Mutational analysis of a helical minibinder against the sporulation protein YqfC

A tyrosine on a β-strand was the most distinctive residue of the site studied on YqfC, a sporulation protein from Eubacteriales. Around it lay aliphatic side chains, accessible backbone groups and several charges. The binder was an 84-residue helical miniprotein, and each mutant was made from the best design so far, termed the template. No experiment stood behind the structures or binding outcomes described here; all were predictions.

Target sequence: MKNPVKNRKKDVEMLADSIGIPGTSVSLPVLTLIGNKEMYIENIKSIMEYDDTCVKVLTRRGVVYIAGERLDIGYLDEDEISIKGKIIEITFD

Starting binder sequence: NKKLEKLKKKLKKLKKKEGNPEEILAELEIVRKEMHEVHREELKAYEEATGGNYEDEAALAEVNEALRELYRLRREAEAKAAAQ

Computed backbone of the complex, before any changes:
């Protein structure tokens, strides 16, 4: 059985940034996935791009790229976005 | 941006419009597609002018505010359609 170390390493890096950076910890992007069908990103600056296969979101740590199929925005407010659909890849730039 | 101002005016009209929520959703879908095209154009121009520096995202604030309003209205219309 393959070890999901790569995904856990990304999660640990996000957590370390959240707790290890005084003065900016509440402004770090927080990603919550509910399976691969729904996700939320908190503490965003803005949406940069959307179509049904790709969403780009600007955060204080750079751009978060979400690739998938039949992607749709569930809601968008000042500092949070909800993304629904089939989420295939999340890339941090 | 003249295109964005037209789209914002359409959103204001749709916000006040009463009637069949599915018809309102269809009109919102047209605005959504056009607004994302405007957003893509403005982002391309912004990246060209700044070399990809996003420290001053205020230039994109107006279109992002309009997108927030659009998705808020869509969610309201979807809720009304589901209640029928």

On helix 2 of the starting binder, H36 lay against the target tyrosine, Y50, while H39 hydrogen-bonded to the backbone of target I47 and M48, and R40 paired with target E49. Binder L43 and the loop residue Y54 covered target M48. Helix 3 stretched from E57, beside target K45, to R74 and R75, which met target D72 and Y75.

With H36L and Y71F in place, the binder was predicted to bind far worse. Binder H36 had touched target Y50, and Y71, on helix 3, had rested on target I73 and L76. Both mutations removed polar groups, but the mutant could not be placed reliably, so no contacts explained the loss.

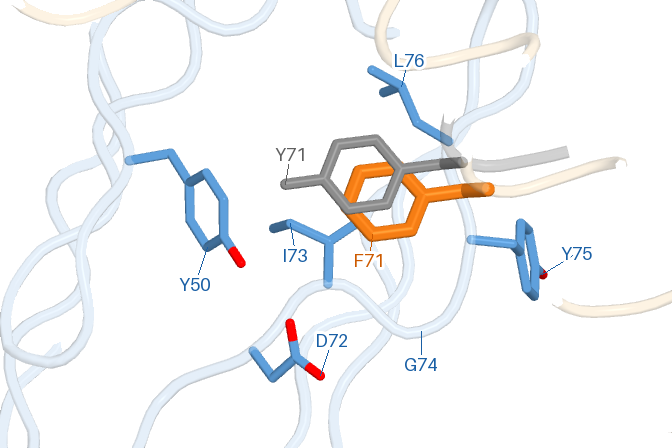
Y71F beside target Y50, I73 and L76, with the old side chain gray, the new one orange and target residues blue. The close-ups each come from a single predicted structure, whose polar contacts are dashed; the text counts only contacts that most of the models share.

Due to R68K and Y71F, the predicted interaction was undermined. Binder K68 stayed against the target loop from L76 to E78 and bonded to the E78 backbone, whereas F71 exchanged target L76 for Y50. The hydrogen bond to the Y50 backbone passed from binder R40 to H36. These exchanges offered no single evident cause.

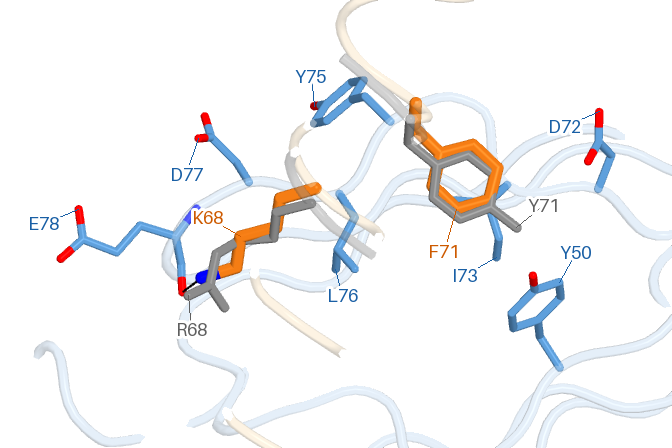
R68K and Y71F with target Y50, I73 and L76 to E78.

The mutant carrying E47K, E57D and R68K was expected to bind far worse. Binder E47, on helix 2, had only grazed target M48, while E57 had met target K45 and R68 the target loop. No dependable arrangement emerged, although the shorter aspartate may have struggled to reach K45.

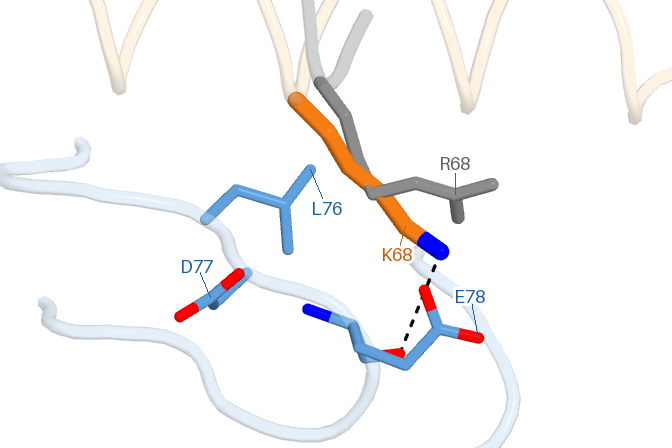
R68K beside target L76, D77 and E78.

With E47K and Y71F in place, modelled binding was worse. Binder F71 kept target I73 and L76 and added Y50, but K47 brought a positive charge near target K56. Binder R40 also lost its salt bridge to target E49 and its bond to the Y50 backbone. These polar costs may have outweighed the added packing.

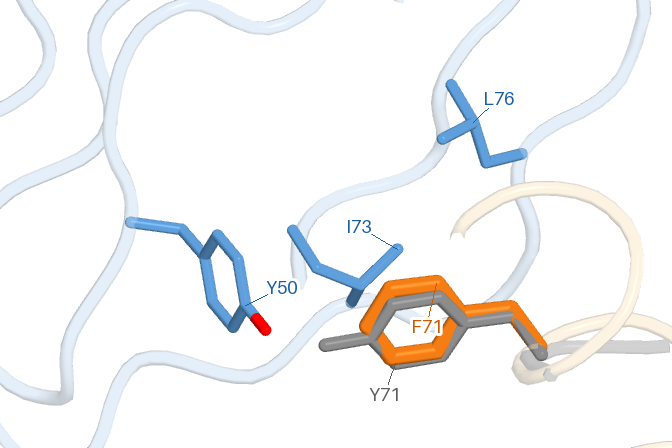
Y71F among target Y50, I73 and L76.

Due to R68K, R72K and E78K, all on helix 3, the computed interaction was severely undermined. Of these binder residues, only R68 had consistently touched the target, along its acidic loop. Added positive charge might seem to suit that loop, yet the mutant found no convincing position, and the result remained unexplained.

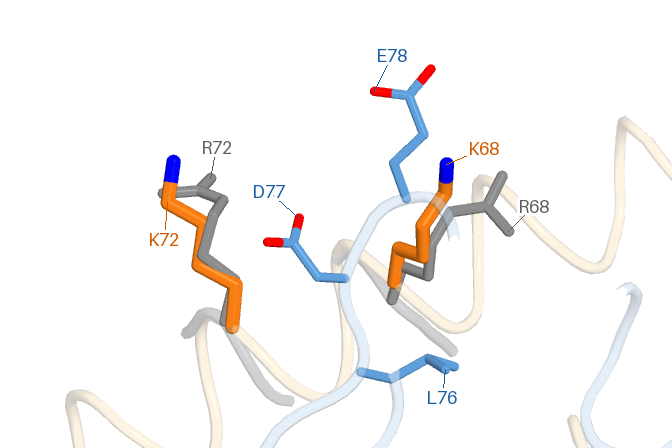
R68K and R72K with target L76, D77 and E78.

The mutant combining H36L, E57D and Y71F was predicted to bind far worse. It altered the side chains facing target Y50, K45 and the I73 and L76 pair, and gave no trustworthy complex. Since H36L and Y71F had already fared as badly together, the contribution of E57D could not be judged.

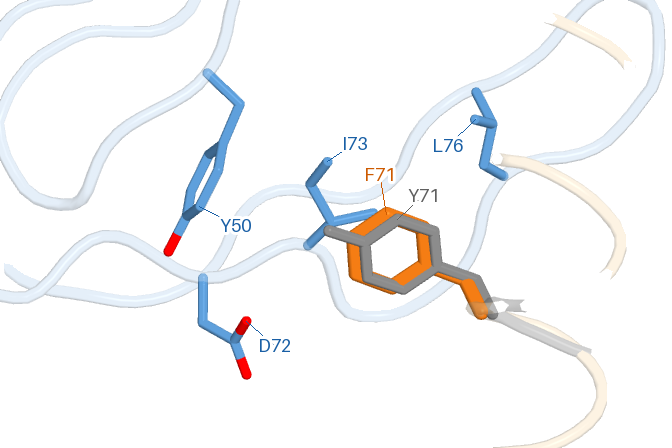
Y71F laid onto the template's pose, with target Y50, D72, I73 and L76.

With H36L, E47K and Y71F in place, expected binding was again far worse. The fate of the former contacts with target Y50, M48, I73 and L76 could not be followed, because the placement was uncertain. Reversing the charge at binder position 47 evidently did not rescue the other two mutations.

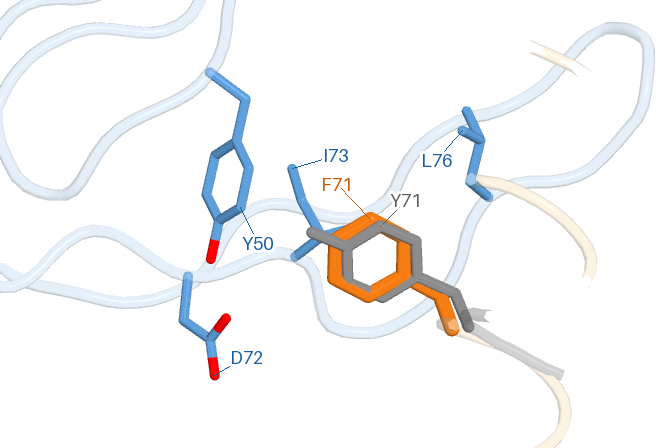
Y71F near target Y50, D72, I73 and L76.

Due to H39Y, R40I and E57M, the modelled interaction was greatly weakened. Binder H39 and R40 had hydrogen-bonded along the target strand from I47 to Y50, and E57 had adjoined target K45. No reliable pose remained. Isoleucine could not reproduce the salt bridge to target E49, and tyrosine may have been too bulky so near the strand.

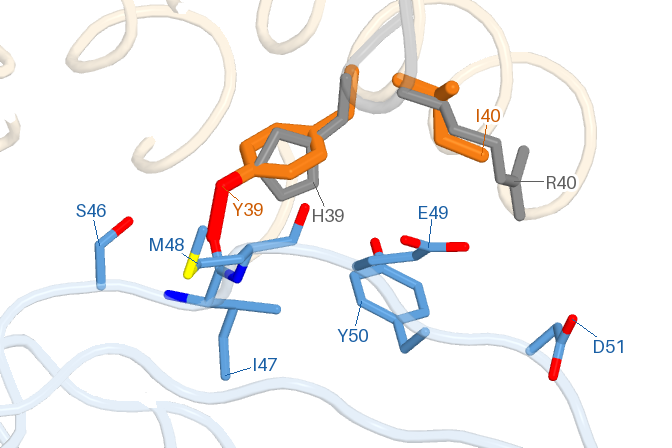
H39Y and R40I along target S46 to D51.

The mutant bearing H39T, Y54S and R68K was computed to bind far worse. Binder H39 had covered target I47 and M48, and Y54 had covered target M48 and L58. The smaller, polar replacements probably left this hydrophobic patch exposed, although there was no credible complex to confirm it.

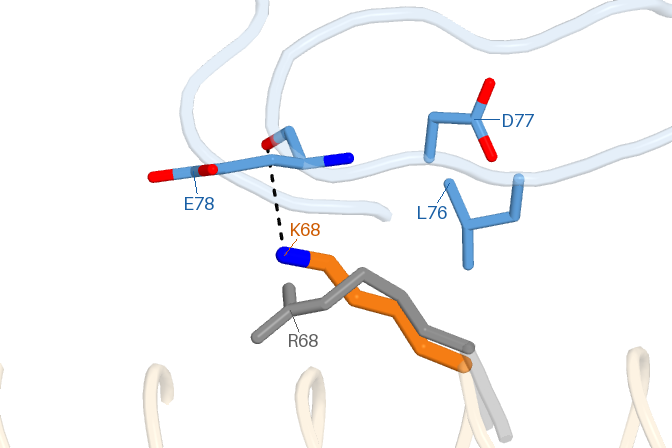
R68K next to the target loop of L76, D77 and E78.

With E57K and R74E in place, predicted binding was far worse. Binder E57 had neighbored target K45, and R74 had formed a salt bridge with target D72 and a hydrogen bond to the I73 backbone. Each reversal would have brought like charges together, a plausible reason why no settled binding mode was found.

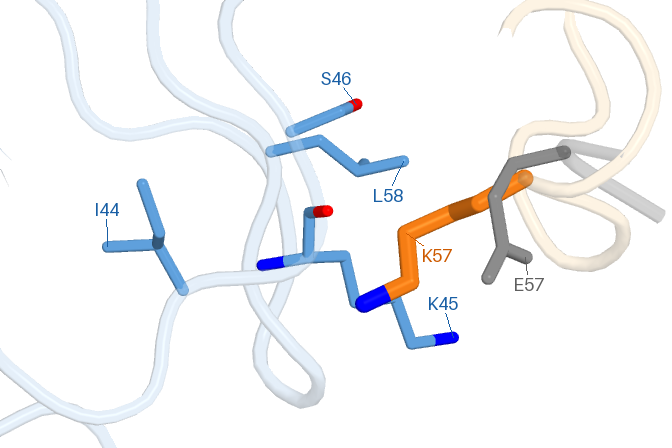
E57K laid onto the template's pose, with target I44, K45, S46 and L58.

Due to H39L and E47K, the predicted interaction was reinforced. Binder L39 gave up the histidine's backbone hydrogen bonds but kept its packing on target I47 and M48 and reached Y50. Binder R32 and L67 also gained contact with Y50, while R40 lost its polar links to target E49 and Y50, and K47 again sat near target K56. Leucine's fit to this nonpolar surface was the likelier benefit, though it was not isolated. This mutant replaced the starting design as the template.

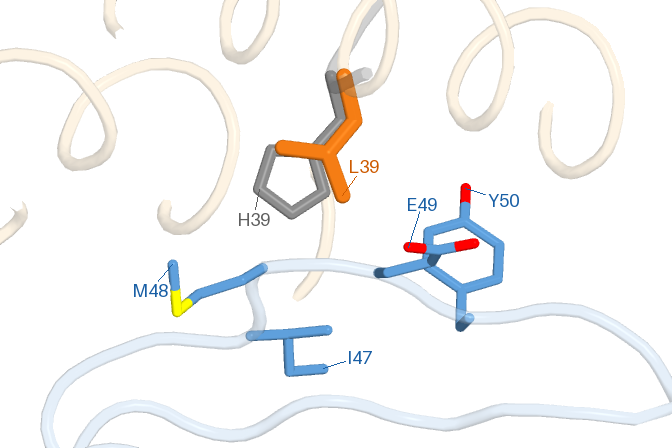
H39L against target I47, M48, E49 and Y50.

The Y54W and N64D mutant was expected to bind far worse than the new template. Binder Y54 had lain over target M48 and L58, while N64, on helix 3, had touched target S46 and I47 and bonded to the I47 backbone. Aspartate lacks the amide's hydrogen-bond donor, and tryptophan needs more room. Either might explain why the complex was poorly defined.

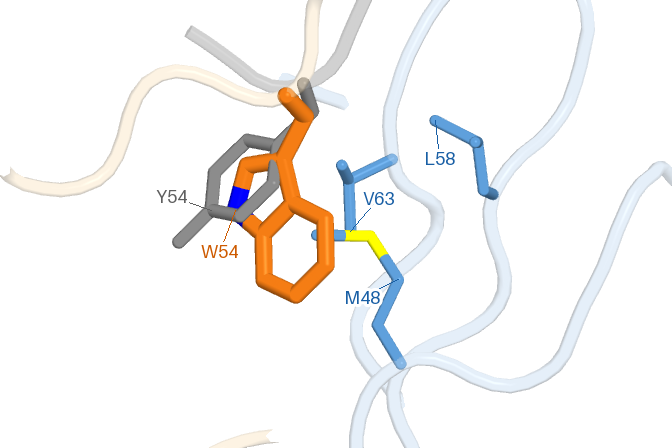
Y54W beside target M48, L58 and V63.

With R32K, R74L and R75M in place, modelled binding was worse. The binder shifted, and position 32 left target Y50 for the backbone of target G74. Binder L74 and M75 made no lasting contact where the arginines had engaged target D72, I73 and Y75. Binder H36 took up D72 and I73, but E57 parted from target K45, suggesting that the new pose compensated only partly.

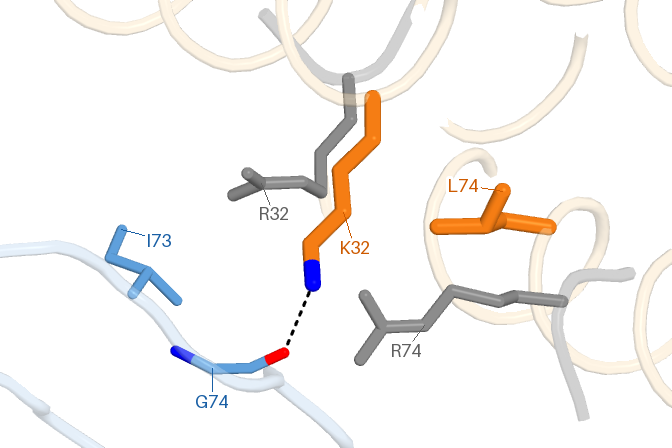
R32K and R74L near target I73 and G74, with the old binder laid onto the new pose.

Due to E5K and H36L, the computed interaction was strengthened. Binder position 5, on helix 1, had no steady target contact in either form. L36 lost the histidine's side-chain hydrogen bond and its contact with target D51, but still lay against target Y50 and bonded to it through the binder backbone. Binder R40 gained Y50 and D51, while L39 lost target M48 and Y50. H36L had previously appeared only alongside Y71F and with H39 retained, so its value seemed to depend on context. Both mutations entered the template.

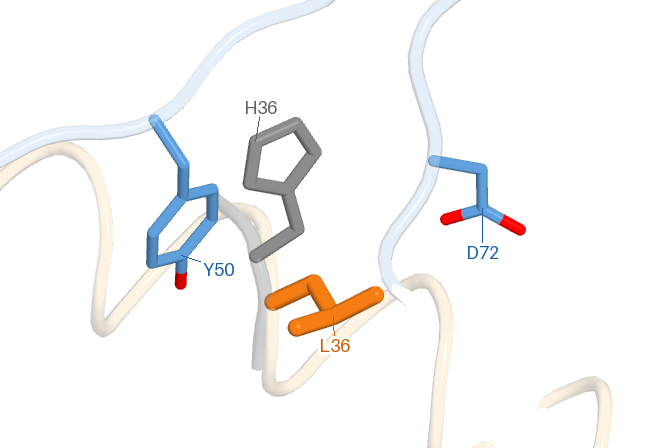
H36L near target Y50 and D72, with the old binder laid onto the new pose.

The mutant carrying E62A, R68K and Y71F was predicted to bind better. Binder K68 stayed on the target loop, keeping the backbone bond to E78 but not those to K45 and D77. F71, lacking a hydroxyl, lost the bond to target I73 and rested on Y75 and L76, while position 62 remained out of contact. On helix 2, R32 and L36 gained target I73 and K33 paired with target D72, as binder backbone bonds to Y50 disappeared. R68K and Y71F had weakened the starting design's predicted binding, so the intervening mutations or E62A presumably made the difference. All three were carried forward.

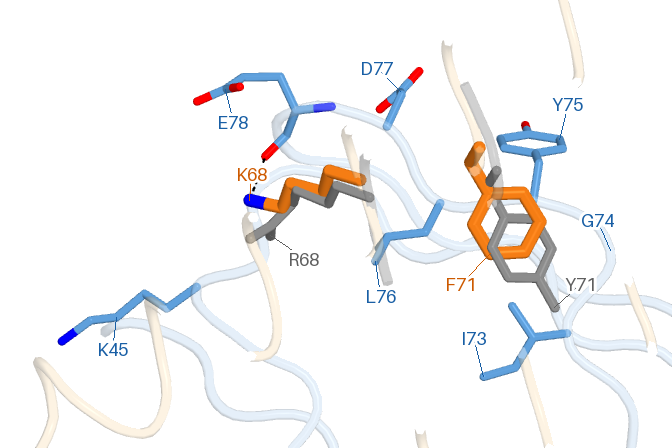
R68K and Y71F with target K45 and I73 to E78.

With A26K, E37D and E57D in place, expected binding was far worse. Binder positions 26 and 37 held no stable contacts, but E57 formed a salt bridge with target K45 in this template, and the shorter D57 lost it. Binder R32 and K33 also released target D72, so both ends of the interface were disturbed.

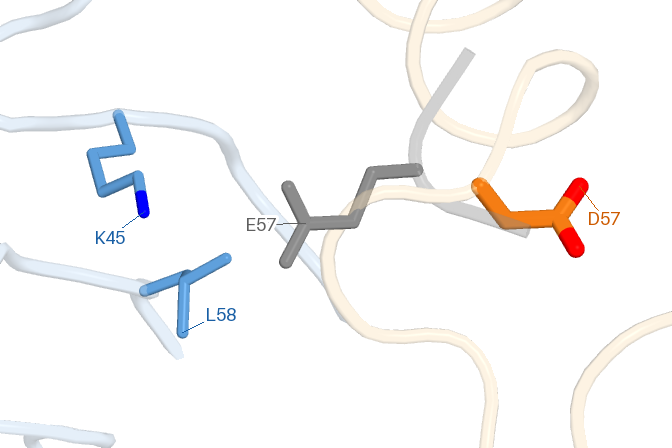
E57D with target K45 and L58.

Due to E22S and E57D, the modelled interaction was sharply undermined. Binder position 22 did not engage the target before or after, whereas D57 again failed to pair with target K45. Binder K33 lost target D72, and L43 lost target I47. The recurrence with a different companion mutation implicated glutamate's extra reach, although E57D was never tested alone.

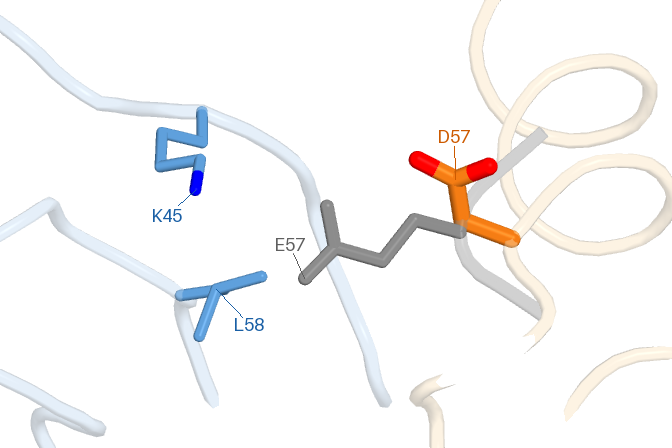
E57D shown alongside target K45 and L58.

The K12E and R72K mutant was predicted to bind about as well as the template, which was retained. Neither binder position, on helices 1 and 3 respectively, touched the target persistently. The salt bridge between binder K33 and target D72 vanished without evident cost, suggesting that it was dispensable.

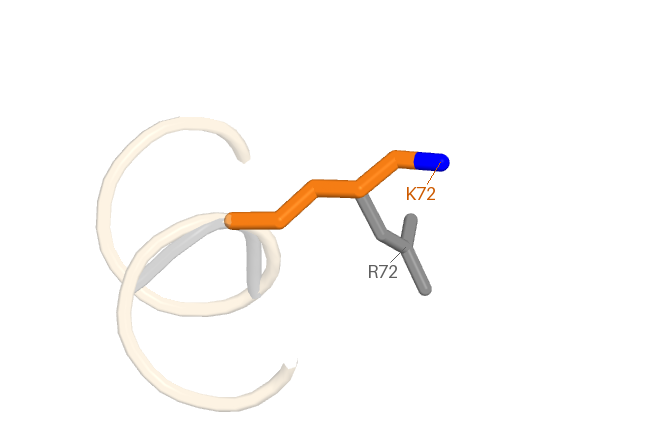
R72K, with no target residue close enough to be drawn.

The best design overall therefore carried E5K, H36L, H39L, E47K, E62A, R68K and Y71F. It was predicted to bind far better than the starting design, through a confidently modelled interface.

Final binder sequence: NKKLKKLKKKLKKLKKKEGNPEEILAELEIVRKEMLEVLREELKAYKEATGGNYEDEAALAAVNEALKELFRLRREAEAKAAAQ

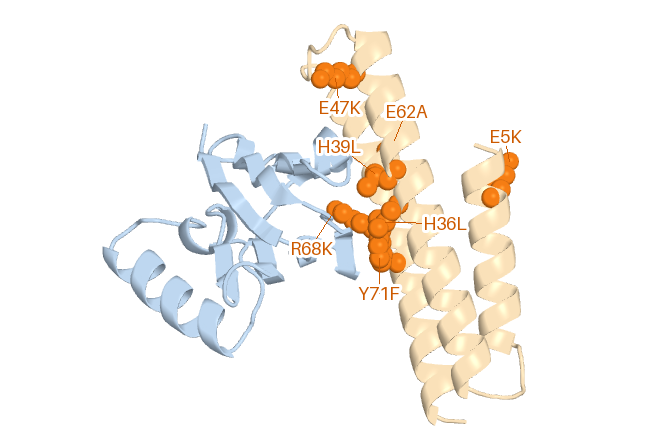
The final complex, with the target pale blue, the binder pale orange and side chains that differ from the start as orange spheres.

Taken together, the predictions favored a hydrophobic face on helix 2, with leucines at binder positions 36, 39 and 43 covering target I47, M48, Y50 and I73, and R40 lying across target Y50 and D51. Binder Y54 and L60 enclosed target M48, L67 and the aromatic F71 met target L76, and the long, basic K68 followed the acidic target loop. The preferences for L36, K68 and F71 were conditional, appearing only in templates that already held L39 and K47.

Around this core, the predictions favored glutamate at binder position 57 to reach target K45, an amide at 64 for the target I47 backbone, and a basic side chain near target D72, supplied first by R74 and finally by R32 and K33. They disfavored mutants that shortened, neutralized or reversed binder E57, put tyrosine or threonine at 39, or replaced Y54, N64 or R74, although each of these changes was judged only in combination with others.